Q: The target is a carboxymuconolactone decarboxylase family protein from Actinomycetes.

Target sequence: MRNSTCTVQCGTSAPRLRVRSRAPCHMRISQLNACACCLSIHVRDALEADETQQHIVVLPAWRDTELFTDQERAALTLAESLVKLPDSRRQDLDYGETARFLSPEQLSVISWASIVMNAFNLVSIVSRHHTPPRHNPPSSHRDGDSSQ

Starting minibinder: SRRELNERLIRAVEDLAFAGVDLYAGAGDREKLLDLLANAFDIYVDAVSAAGLEESPDDLFDRFYDFVRERYPDVLDGMSEDEFRDYVLEDYR

A: Everything said here about binding comes from computed structures, not from measurements.

Q: What does the first step, V13A in the binder's first helix, do?

A: It is predicted to improve binding. Alanine rests against the target's F120 just as valine does, although the binder's A17 loses a backbone hydrogen bond to the target's W112. A smaller side chain may let the helix sit more comfortably beside the F120 ring. V13A enters the parent sequence.

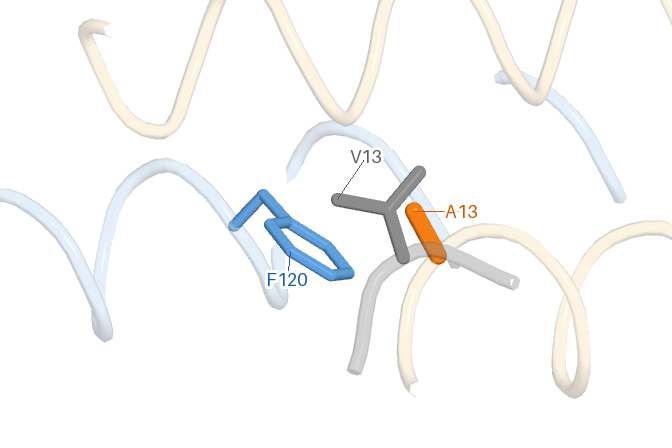
V13A beside the target's F120, with the old side chain in gray, the new one in orange and the target in blue. Only one of the repeated predictions is pictured each time, with dashes for its possible hydrogen bonds; the discussion ignores those that don't recur across predictions.

Q: And A13D at the same position?

A: That swap is predicted to weaken binding greatly. The alanine contact with the target's F120 gives way to a complex that cannot be modelled reliably. A carboxylate is probably costly to bury against an aromatic ring, so A13 stays.

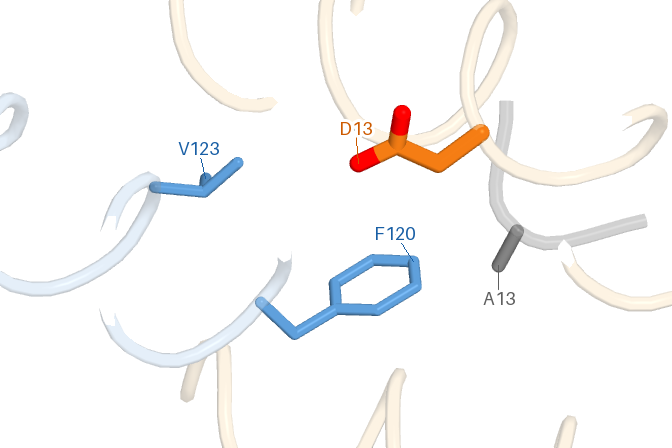
A13D with the target's F120 and V123.

Q: What about S49A in the second helix?

A: It outperforms the parent sequence in silico and is kept. Serine only grazes the target's I41 and D45, and alanine grazes these and H42. The binder shifts: its D35 gains a salt bridge to the target's R16, while its D46 loses a salt bridge to the target's R22 and a hydrogen bond to H26. The benefit may come from this repositioning or from alanine's preference for helices.

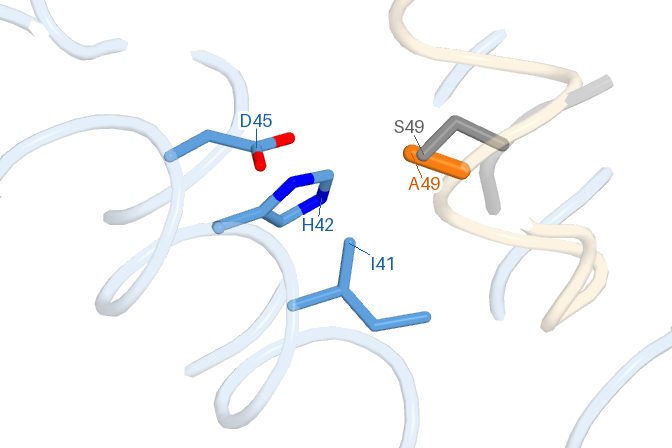
S49A with the target's I41, H42 and D45.

Q: How does L23Q fare, back in the first helix?

A: It is expected to hurt badly, leaving no dependable binding arrangement, and is dropped. L23 has no consistent target contact in the current parent sequence, so the contacts don't explain the loss.

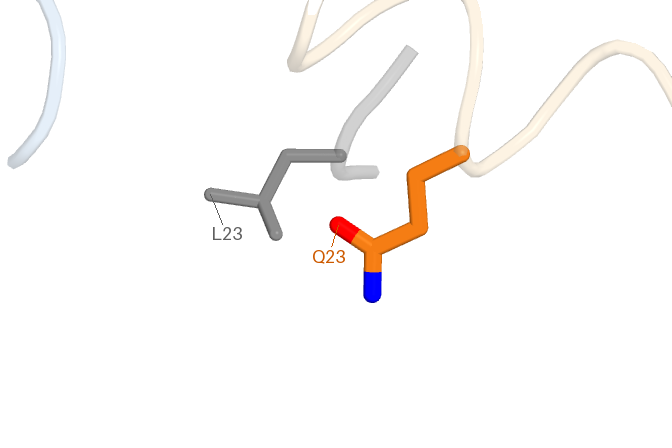
L23Q laid onto the earlier design's pose, with no target residue close enough to draw.

Q: And L23Q+D91E?

A: The pair underperforms severely in silico and is discarded. In the parent sequence, the binder's loop residue D91 hydrogen-bonds to the target's S21 and, through the backbone, to R20. The variant has no reliable placement. Since L23Q does comparable damage alone, this says little about the longer glutamate.

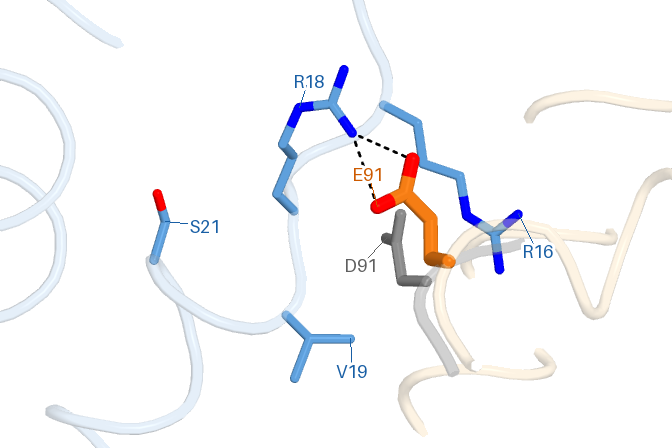
D91E with the target's R16, R18, V19 and S21.

Q: What happens with D46I in the second helix?

A: It is predicted to be very harmful. Aspartate lies against the target's H26, whereas with isoleucine the binder finds no convincing position. A small acid probably suits this histidine- and arginine-rich patch better than a branched hydrocarbon. D46 remains.

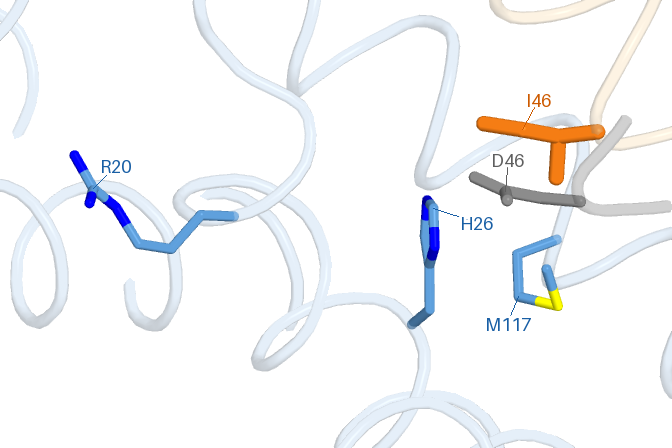
D46I with the target's R20, H26 and M117.

Q: And N39R, in the same helix?

A: The swap is predicted to impair binding sharply and is rejected. Asparagine nestles against the target's R18, V19 and V109 and hydrogen-bonds to the V19 backbone. Arginine yields no trustworthy complex, plausibly because a long, positive side chain cannot reproduce that compact polar fit.

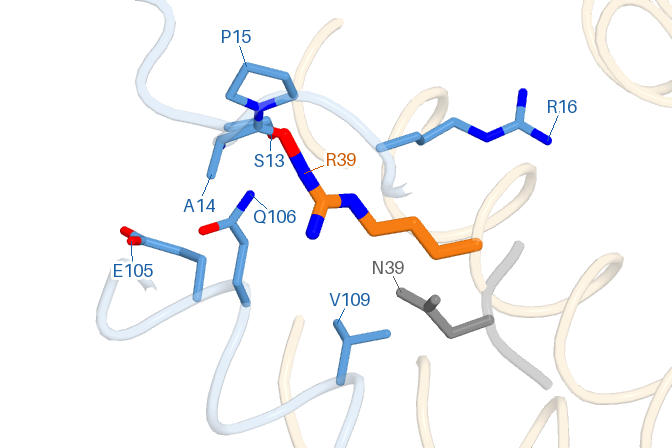
N39R with nearby target residues, including R16, E105 and V109.

Q: What comes of R2E+D46P?

A: Together they underperform by a wide margin in silico, and neither is kept. In the first helix, R2 has no regular target partner, and glutamate only brushes the target's H130. Proline at 46 still touches the target's H26 and adds M117, but it removes the charge and may distort the helix. The two effects cannot be separated here.

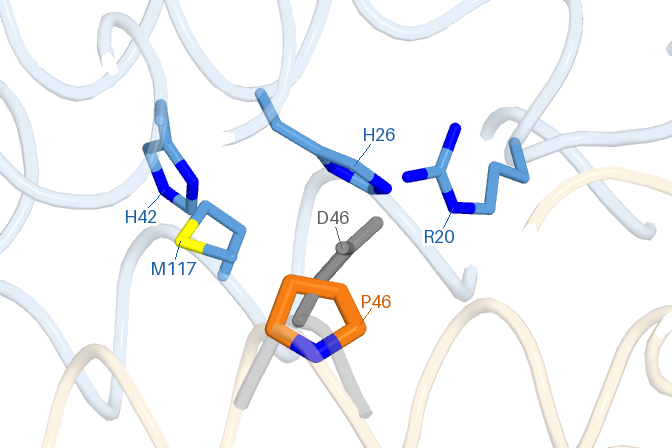
D46P with the target's R20, H26, H42 and M117.

Q: How about D42S in the second helix?

A: A large loss of binding is predicted, so D42 stays. Aspartate forms a salt bridge with the target's R18 and leans on R20, while serine instead hydrogen-bonds to the target's V19 backbone. The binder's E90 picks up R18, but its V88 loses a backbone hydrogen bond there and its I43 leaves the target's W112. The acid seems to matter at this particular position.

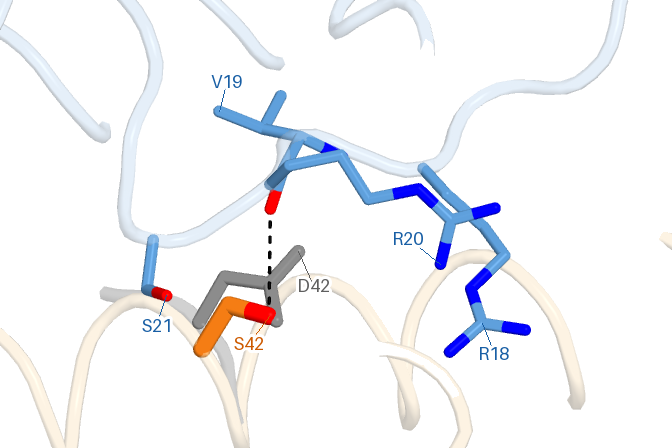
D42S with the target's R18, V19, R20 and S21.

Q: And A38R, a turn earlier?

A: It is expected to hurt considerably and is set aside. Alanine fits against the target's R18. Arginine keeps the contact but brings positive charges together, and repulsion may explain why the binder shifts, taking its N39 away from R18 and its A50 away from the target's C38.

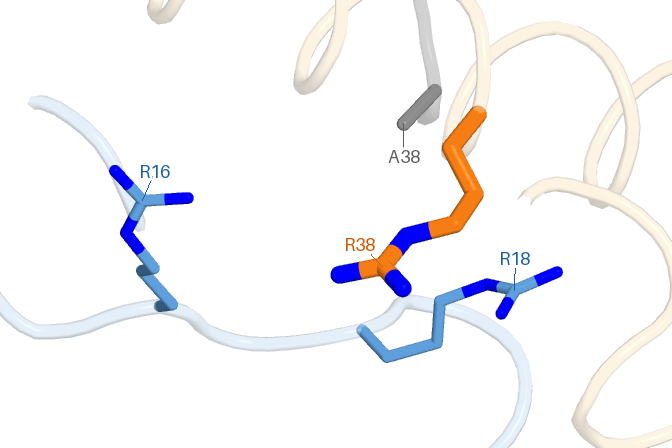
A38R with the target's R16 and R18.

Q: What does A13I do in the first helix?

A: This step is predicted to weaken binding markedly. Isoleucine meets the target's F120 as alanine does, but the binder moves. Its A50 loses the target's C38 and S124, and its E54 loses a salt bridge to the target's R44. With alanine also ahead of valine, space here appears tight. A13 is retained.

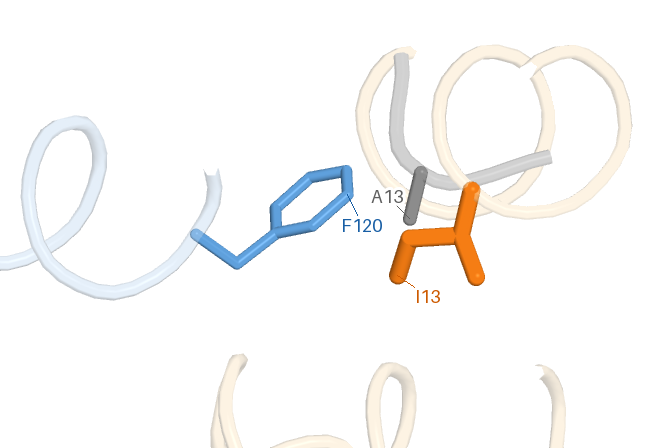
A13I beside the target's F120.

Q: What about L23Q+G78S?

A: The combination is predicted to be strongly harmful and is not adopted. Position 78, in a loop, has no lasting target contact with either residue. Glutamine at 23 skims the target's W112, while the binder shifts and its L16 and Y24 lose that tryptophan. Every variant carrying L23Q fares poorly, suggesting that leucine supports this nonpolar face or the binder's fold.

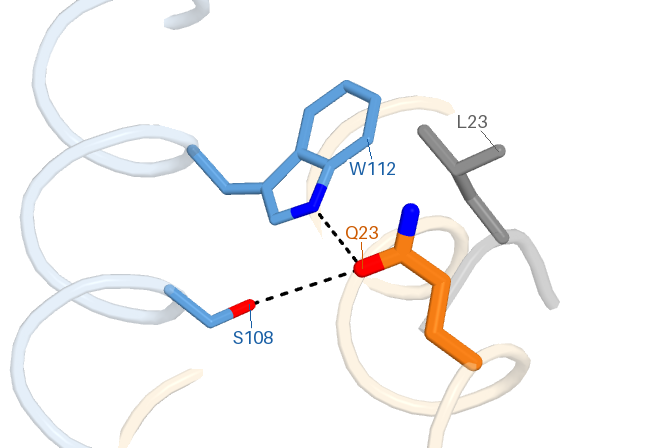
L23Q with the target's S108 and W112.

Q: And A19L+F67A?

A: This pair is predicted to strengthen binding, and both swaps join the parent sequence. In the first helix, A19 hardly reaches the target's W112, whereas leucine settles against it. Position 67, in the third helix, makes no sustained target contact before or after. Better coverage of the tryptophan is a plausible cause, but neither swap is tried alone.

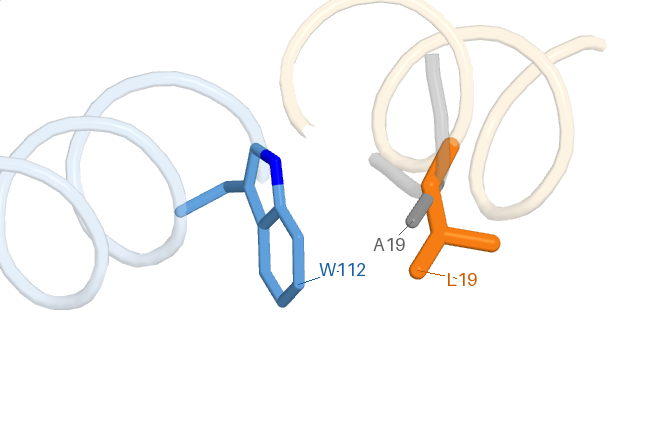
A19L beside the target's W112.

Q: How does N39L compare?

A: It underperforms heavily in silico, so N39 stays. Leucine keeps the target's V109 but gives up asparagine's contacts with R18 and V19, including the backbone hydrogen bond. The binder shifts, and its D42 trades the target's R18 for R22. As with N39R, losing the small amide appears to unsettle this region.

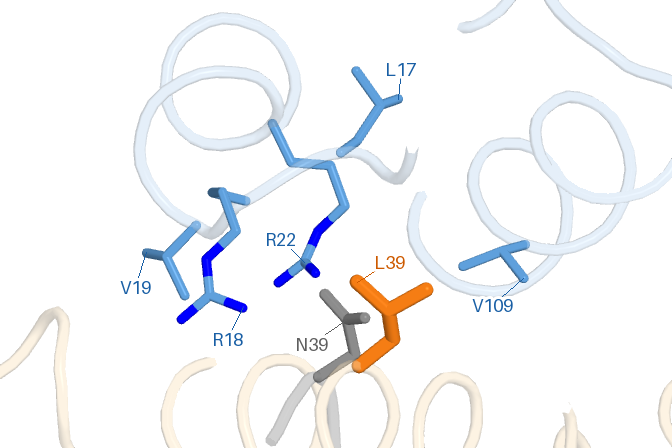
N39L with nearby target residues, including R18, V19 and V109.

Q: And D46L?

A: It is predicted to impair binding severely and is dropped. In the current parent sequence, D46 forms a salt bridge with the target's R20 as well as touching H26. Leucine cannot pair with that charge, and no credible complex emerges, echoing the result with isoleucine.

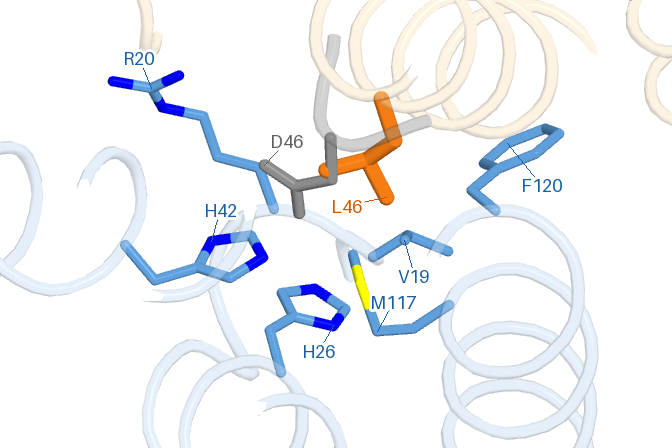
D46L with nearby target residues, including R20, H26 and M117.

Q: Which design comes out best overall?

A: The one carrying V13A+A19L+S49A+F67A, which far outperforms the starting binder in silico and has a confidently predicted interface.

Its sequence is: SRRELNERLIRAAEDLAFLGVDLYAGAGDREKLLDLLANAFDIYVDAVAAAGLEESPDDLFDRFYDAVRERYPDVLDGMSEDEFRDYVLEDYR

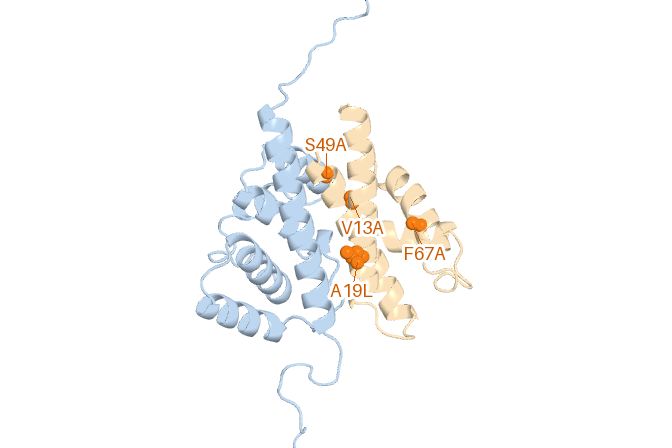
The final complex, with the target in pale blue, the binder in pale orange and the side chains changed from the start as orange spheres.

Q: What does this target want from a binder?

A: The predictions favor nonpolar coverage of the target's W112 and F120. The binder's L16, L19, L23 and Y24 gather around W112, its I43 meets the target's A113 and V116, and its A13, A47, A50 and A51 lie against F120. Alanine is the preferred residue among those tried at 13 and 49, and leucine at 19 is favored in combination with F67A.

They also favor acids facing the target's arginines. The binder's D42 pairs with R18 and its D46 with R20, while its D35 and E54, never varied, pair with R16 and R44. Position 39 is best served by asparagine, which hydrogen-bonds to the target's V19 backbone, and position 38 by a small, uncharged residue.

The swaps expected to hurt are those that put bulk or negative charge at 13, glutamine at 23, arginine at 38, arginine or leucine at 39, or an uncharged residue in place of the aspartate at 42 or 46.